# Pairing with the edge strand of a RelE/ParE toxin

A phenylalanine near the N terminus marks this site, sitting on a strand whose backbone is open to a partner. The target is a type II toxin-antitoxin system RelE/ParE family toxin from Mycobacteriales, possibly one domain of it, and the binder is an 80-residue minibinder. All structures and binding outcomes here come from computation, and none has been measured.

Target sequence: MKEVDFIGKALDDLRDFPDEARQQAGYQIDLLQRGGRPVGAKPMGTVGQGCQELVIDANDGWFRVFYVTKIGDTIVVLHAFQKKTNQTSQKDIKIGQARYKIALETLGSGQ

Starting binder: DDGYHDILIYMEGASSEKLEEIVEKLKQDPEISKLIEKESGYLIFPSKEKPLSYVWLKIKEGENPLEVRKKAKEKIKEIQ

Predicted structure:
Amino acid sequence: MKEVDFIGKALDDLRDFPDEARQQAGYQIDLLQRGGRPVGAKPMGTVGQGCQELVIDANDGWFRVFYVTKIGDTIVVLHAFQKKTNQTSQKDIKIGQARYKIALETLGSGQ
Amino acid sequence: DDGYHDILIYMEGASSEKLEEIVEKLKQDPEISKLIEKESGYLIFPSKEKPLSYVWLKIKEGENPLEVRKKAKEKIKEIQ
Repeated sequence: MKEVDFIGKALDDLRDFPDEARQQAGYQIDLLQRGGRPVGAKPMGTVGQGCQELVIDANDGWFRVFYVTKIGDTIVVLHAFQKKTNQTSQKDIKIGQARYKIALETLGSGQ
Repeated sequence: DDGYHDILIYMEGASSEKLEEIVEKLKQDPEISKLIEKESGYLIFPSKEKPLSYVWLKIKEGENPLEVRKKAKEKIKEIQ
């Protein structure tokens, strides 16, 4: 069963999700830890090689979680956020990219 | 800004009481407590099948998460 690492404020931000979104995120992370495939996850190669995003639909809005499983032996969660009208995908992509680099440096690299 | 790192160590079936005991003993060990933030604790995530129990360590900036995880897992084995 894979362990989980969170970079920067990713865990704090995930814990701040509203209850339904947080429960859905927990379920998807559990699937990842057991070697399963999250339903509806999408590639997010713009953030970094092998990065994926969870798409979480909840009553309180639409949430995303950037993660990668091919850096080291853990599931590395890079960024958790809600899509908002005033928040651009470029801002969240840049946060993900910065934390992807940190993950490579701290957890070792398959590159 | 985001130089720190959180690790979760899975504790299958652990109660909140057991998690609290483990976390307290980790924080009392100087070799571990010097590497982690005081916010460290435990997390229980809901899941459709059963709750997921974790020891949660917020690692101080600049520390090696692989070493912290190794040291923490070794200490947990001693506690159990």

The binder's first strand pairs with target Val4 and Phe6, while its other strands and third helix meet the surrounding surface. Every substitution is in the binder, and each mutant is compared with the parent, the best design so far.

## The first strand and third helix

Binder Ile7 only grazes target Val4 and Asp5. Which way does binding move with Ile7 to Asp? Sharply downward, the prediction says, and no reliable bound arrangement emerges. A carboxylate near target Asp5 may be repelled, or the binder may need the isoleucine to support its own strand.

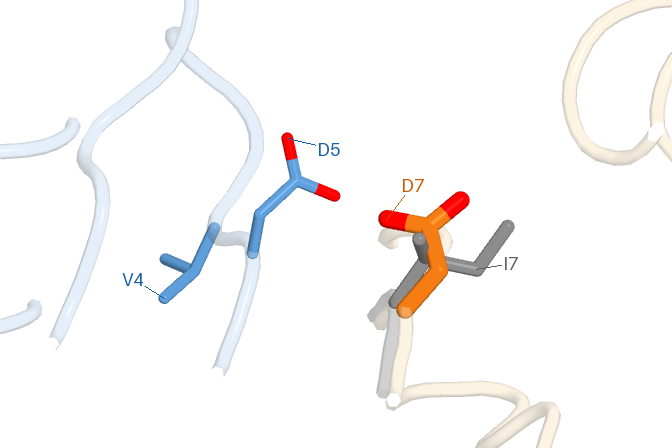
Ile7 to Asp beside target Val4 and Asp5, with the old side chain gray, the new one orange and target residues blue. Only one of the repeated predictions is pictured each time, with dashes for its possible hydrogen bonds; only those that persist from model to model count as bonds in the text.

Binder Pro65, in the third helix, rests against target Thr106 and Leu107. Would the Pro65 to Ser mutant bind less well than the parent? Yes, it is predicted to. Serine merely brushes target Asp5 and Leu107, so a small nonpolar contact has probably been lost.

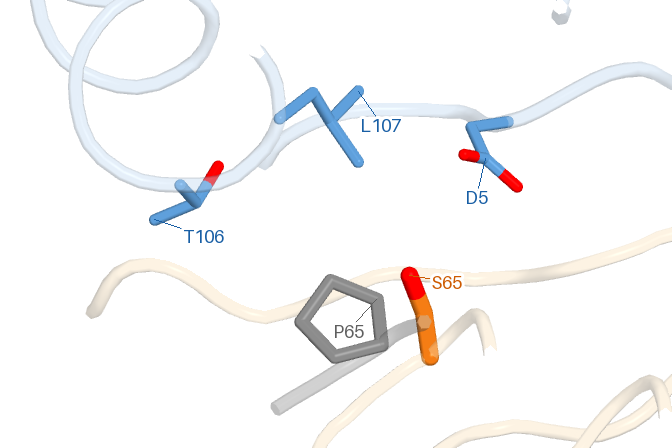
Pro65 to Ser with target Asp5, Thr106 and Leu107.

Does Pro65 to Tyr, facing the same two residues, leave the target more firmly held? No, far less firmly in the model, which cannot settle on a complex. The ring may fit poorly where compact proline sits.

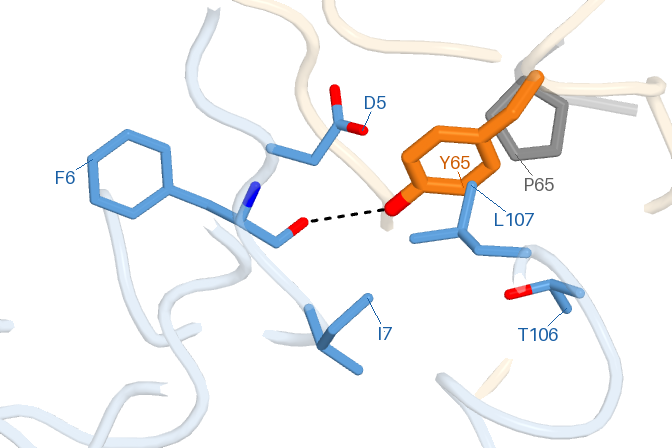
Pro65 to Tyr with target Asp5, Ile7, Thr106 and Leu107.

Could Pro65 to Trp weaken the interaction? Yes, weakening is expected. Tryptophan still meets target Thr106 and Leu107, but binder His5 loses Leu107, and binder Tyr10 and Arg69 lose hydrogen bonds to the target strand. Proline's shape and rigidity seem to suit this spot, though bulk alone cannot explain why tyrosine fares worse than tryptophan.

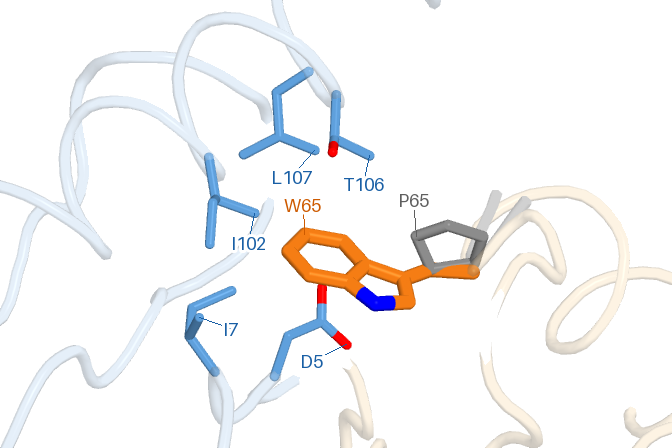
Pro65 to Trp with target Ile7, Ile102, Thr106 and Leu107.

Binder Leu8 pairs its backbone with target Val4 and lays its side chain on Phe6. Where does Leu8 to Trp take binding? Downward, by prediction. The pairing survives, and the indole touches target Val4, Phe6, Leu11 and Ile29. Touching more need not mean fitting better, and the ring may crowd the seam.

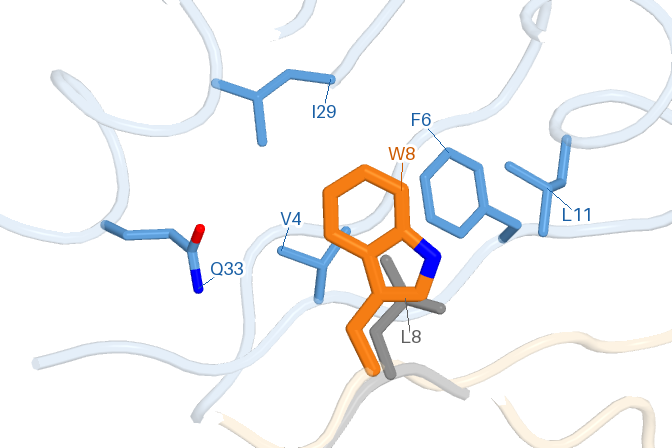
Leu8 to Trp with target Val4, Phe6, Leu11 and Ile29.

Binder Asp1 has no lasting contact, while His5 hydrogen-bonds to target Asp5 and lies against Asp5, Ile7 and Leu107. Would Asp1 to Ser together with His5 to Ile bind less well? No, the pair is predicted to bind better, and it becomes the parent. Ser1 stays free, and Ile5 nestles against target Ile7, Thr106 and Leu107. Binder Tyr10 loses its backbone hydrogen bond to target Glu3, and binder Leu66 leaves Leu107. A branched hydrocarbon plausibly suits this largely nonpolar patch, but neither substitution is tested alone.

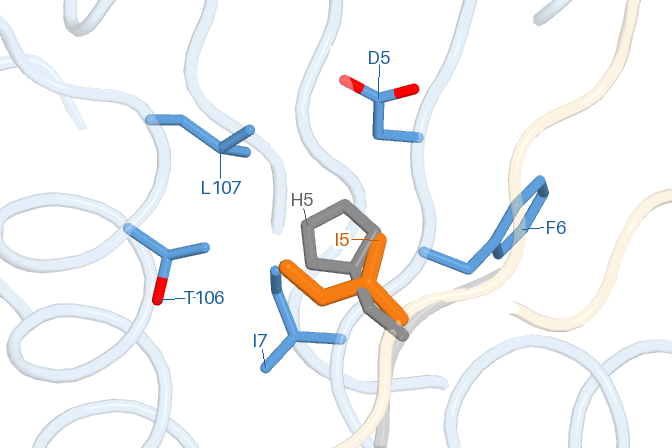
His5 to Ile with target Asp5, Ile7, Thr106 and Leu107.

## The loop before the third strand

Binder Lys50 lies near target Arg34, positive beside positive. Does Lys50 to Gln give a firmer hold? No, the computed hold is about the same, and the parent stays. Glutamine makes no lasting contact, and the repulsion it removes is probably mild in a solvent-exposed loop.

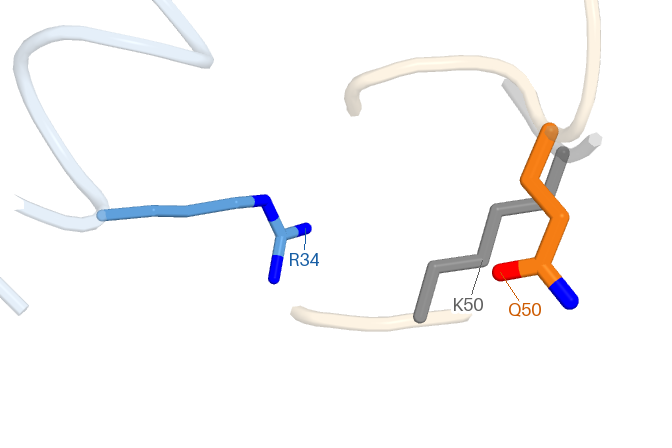
Lys50 to Gln near target Arg34.

Next door, binder Pro51 has no regular contact with the target. Could Pro51 to Ser weaken the interaction? Unlikely, as predicted binding stays similar. Serine is equally detached, and the loop apparently manages without proline's stiffness.

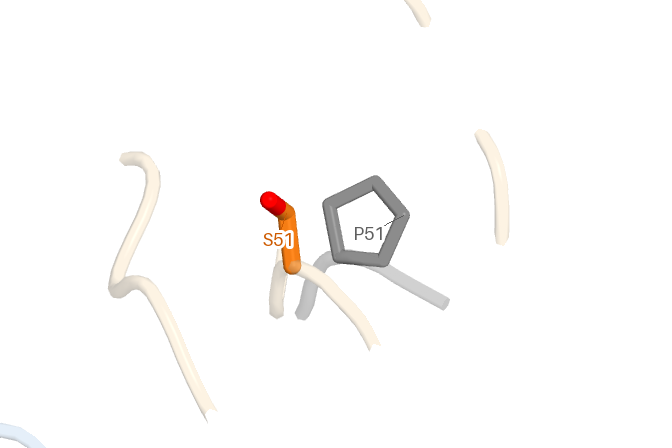
Pro51 to Ser, with no target residue close enough to show.

## Along the strand pair and nearby loops

Binder Leu8 now leans on both target Val4 and Phe6. Which way does Leu8 to Tyr move binding? Steeply downward in the model, with no dependable complex. As with tryptophan, a rigid ring seems ill suited to leucine's space, and a hydroxyl may be awkward to bury there.

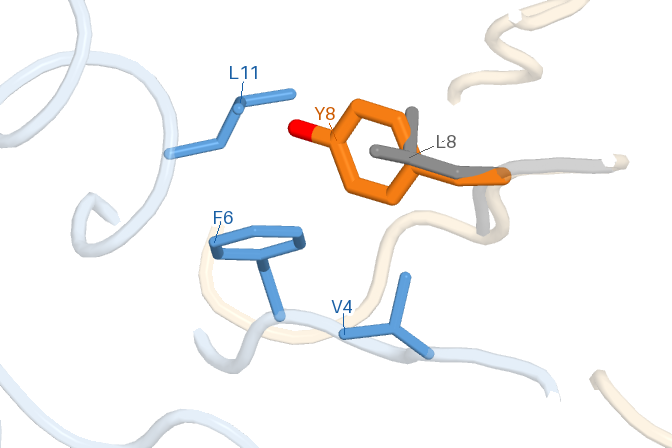
Leu8 to Tyr, laid onto the parent's pose, with target Val4, Phe6 and Leu11.

Binder Tyr4 shares a backbone hydrogen bond with target Gly8. Would the Tyr4 to Asp mutant bind less well? No, about as well by prediction, so it is not kept. The bond remains, although binder Asp2 slips off Gly8. A main-chain contact presumably asks little of the side chain.

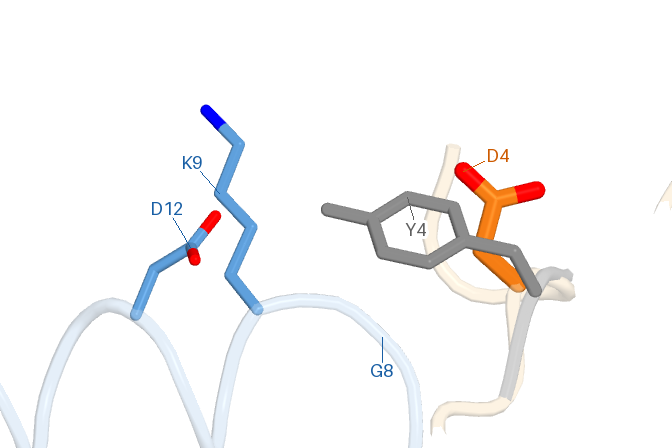
Tyr4 to Asp with target Gly8, Lys9 and Asp12.

Binder Tyr10 lies against target Met1 and hydrogen-bonds to Arg34. Does Tyr10 to Lys leave the target more firmly bound? Yes, the prediction is firmer binding, and this is the new parent. Lysine keeps Met1 and forms a salt bridge with target Asp30, while binder Phe45 gains contact with target Gly26. Lysine's hydrocarbon stem can stand in for the ring, and its charged tip likely supplies the gain.

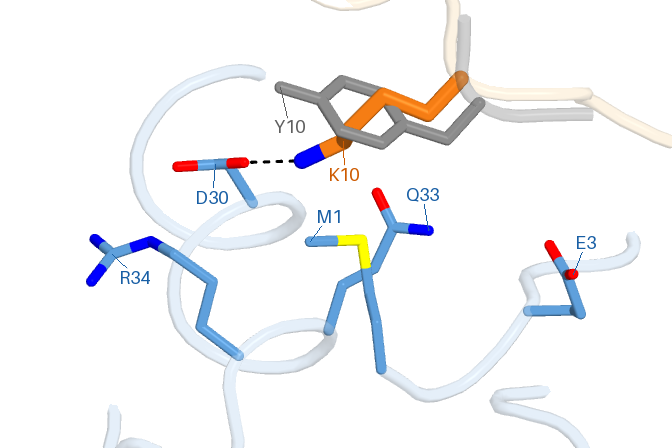
Tyr10 to Lys with target Met1, Asp30, Gln33 and Arg34.

Binder Lys48 sits in a loop without a persistent target partner. Could Lys48 to Pro weaken the interaction? Probably not, since modelled binding holds level, and the parent is unchanged. Proline finds no partner either, so neither charge nor flexibility appears important here.

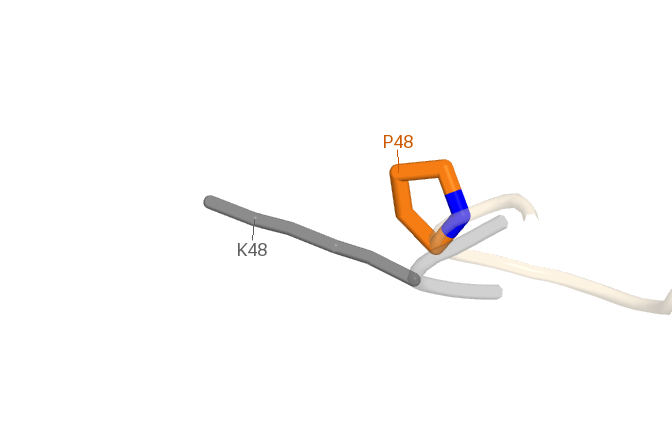
Lys48 to Pro, with no target residue near enough to draw.

Binder Asp6 pairs its backbone with target Phe6 and sits against Leu11. Which direction does binding take with Asp6 to Thr? Upward, the model says, and threonine is carried forward. It keeps both contacts. Binder Asp2 gains a hydrogen bond to the backbone of target Lys9, binder Tyr4 settles on Gly8, and binder Ile5 trades Leu107 for Asp5, while binder Pro46 leaves Gln23. The likely benefit is removing a charge pressed against a leucine.

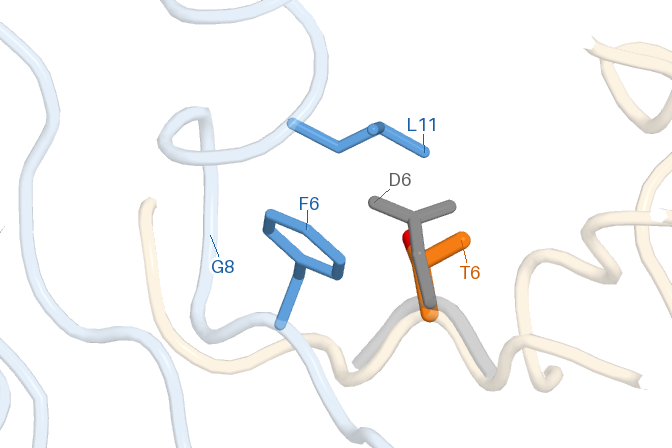
Asp6 to Thr with target Phe6, Gly8 and Leu11.

Binder Leu8 still covers target Val4 and Phe6, while binder Arg69 forms salt bridges with target Glu3 and Asp5 and a hydrogen bond to Val4's backbone. Would Leu8 to Arg with Arg69 to Asn bind less well? Yes, far less well by prediction, with no trustworthy placement on the target. One substitution puts a charge in a nonpolar seam and the other removes a well-matched charge, so either or both could be responsible.

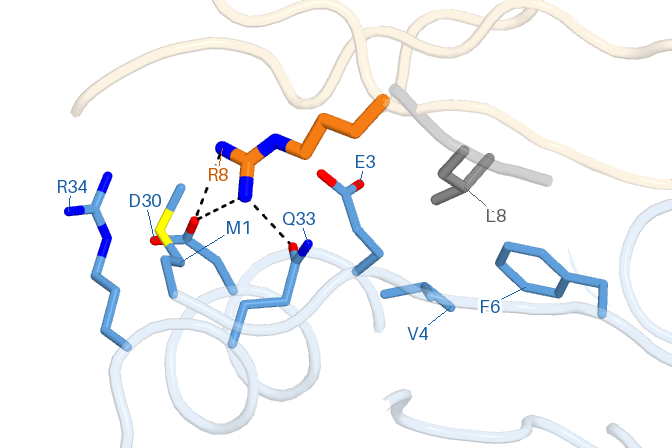
Leu8 to Arg with target Glu3, Val4, Phe6 and Asp30.

Binder Thr6 pairs with target Phe6 and touches Leu11. Does Thr6 to Asn tighten the hold? No, it is predicted to be much the same, and threonine stays. Asparagine preserves both contacts, with small shifts in neighboring packing. It resembles aspartate without the charge, which suggests that neutrality matters more here than threonine's branching.

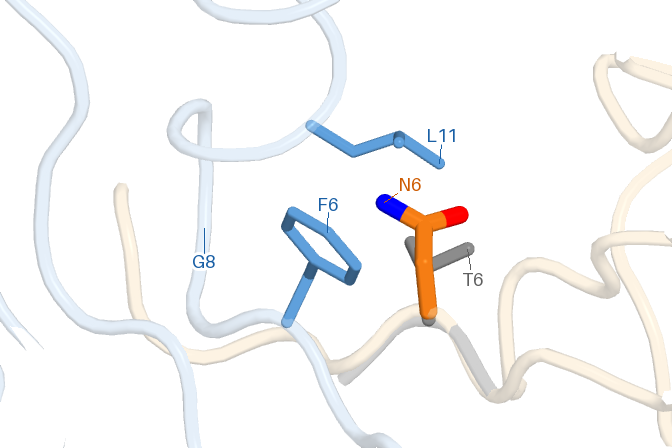
Thr6 to Asn with target Phe6, Gly8 and Leu11.

## The outer loops and third strand

Binder Glu39, in a loop, makes no stable contact. Could Glu39 to Asp weaken the interaction? Unlikely, for computed binding stays similar. The shorter acid also touches nothing consistently. Binder Ile5 and Pro46 regain target Leu107 and Gln23 respectively, to no evident benefit.

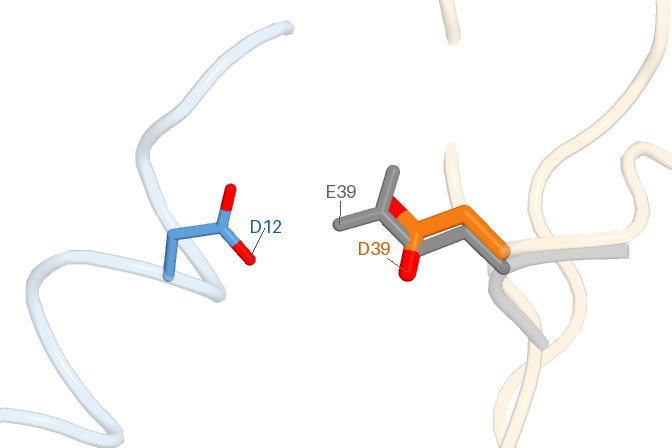
Glu39 to Asp near target Asp12.

Binder Tyr54 hydrogen-bonds to target Gln33 from the third strand, while Glu39 remains unengaged. Where does binding go with Glu39 to Ser plus Tyr54 to Asn? Far downward, by prediction. Neither new residue holds the target. Binder Asp2 and Leu43 lose their packing against target Arg99 and Arg15 respectively, though binder Lys10 gains a backbone hydrogen bond to target Glu3. Asparagine's shorter reach is the likelier cause, but the pair does not isolate it.

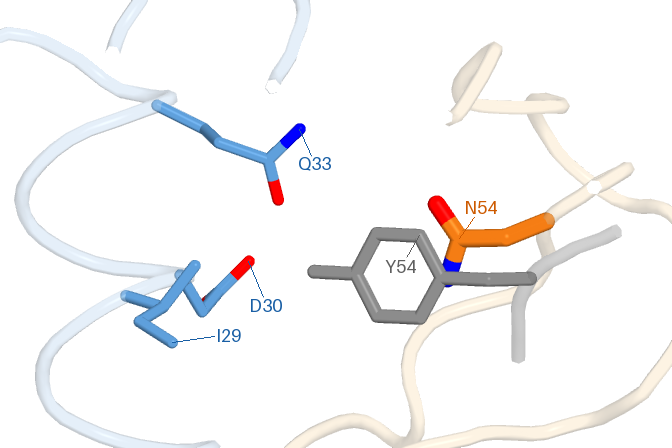
Tyr54 to Asn with target Ile29, Asp30 and Gln33.

Would Glu39 to Gln, at that same unengaged position, bind less well than the parent? No, it is expected to do about as well. Glutamine stays clear of the target, and binder Ile5 again reaches target Leu107. Charge at position 39 seems unimportant, which adds to the suspicion that Tyr54 matters.

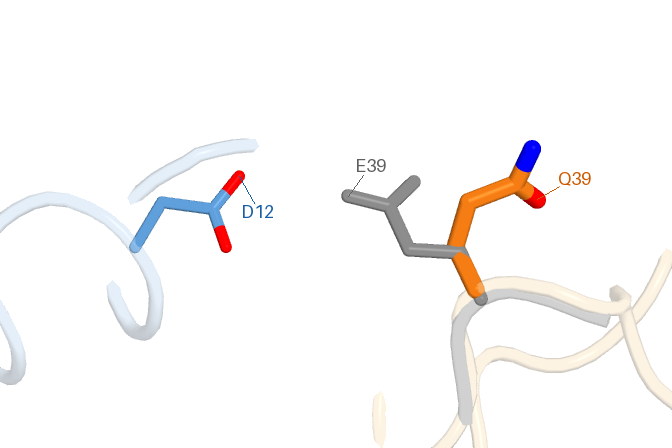
Glu39 to Gln near target Asp12.

Binder Glu12 forms a salt bridge with target Arg34. Does Glu12 to Ile leave the target more firmly bound? No, about as firmly in the model, so glutamate remains. Isoleucine loses the bridge and gains nothing lasting. An ion pair at the rim may be worth little when water competes for both charges.

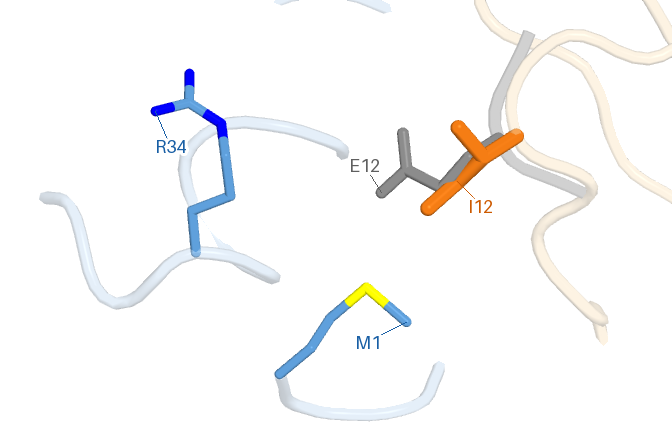
Glu12 to Ile with target Met1 and Arg34.

## What this target wants

The best design carries Asp1 to Ser, His5 to Ile, Asp6 to Thr and Tyr10 to Lys, and is predicted to bind far better than the start, with a confidently modelled interface.

Final binder: SDGYITILIKMEGASSEKLEEIVEKLKQDPEISKLIEKESGYLIFPSKEKPLSYVWLKIKEGENPLEVRKKAKEKIKEIQ

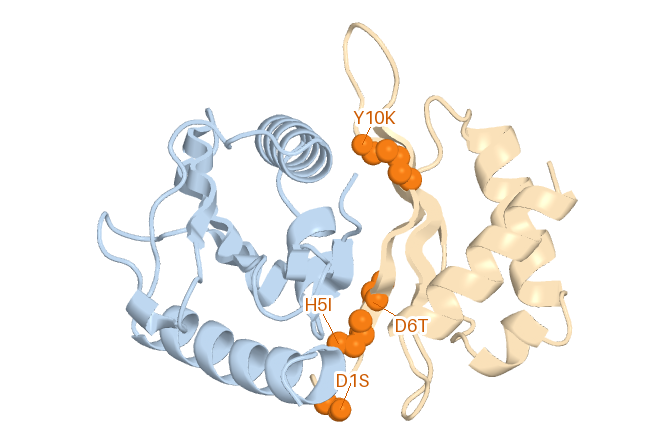
The final complex, with the target pale blue, the binder pale orange and side chains that differ from the start as orange spheres.

The predictions favor a strand whose positions 4, 6 and 8 pair with the backbone of target Gly8, Phe6 and Val4. Along it they prefer an uncharged residue at 6 beside target Leu11, isoleucine over aspartate at 7, leucine at 8, and lysine at 10 reaching target Asp30. Isoleucine at 5, against target Ile7, is favored too, though tested only alongside Ser1.

Around the strand, they favor compact Pro65 against target Leu107. Binder Arg69, facing target Glu3 and Asp5, and Tyr54, reaching target Gln33, look worth keeping, on evidence from double mutants only. Binder Leu43, Phe45 and Trp56 cover the target helices around Leu11, Arg15 and Arg22 but are untested. Loop positions 4, 12, 39, 48, 50 and 51 tolerate the single substitutions tried. The predictions discourage aromatic rings at 8 and 65, serine at 65, and aspartate at 6 or 7.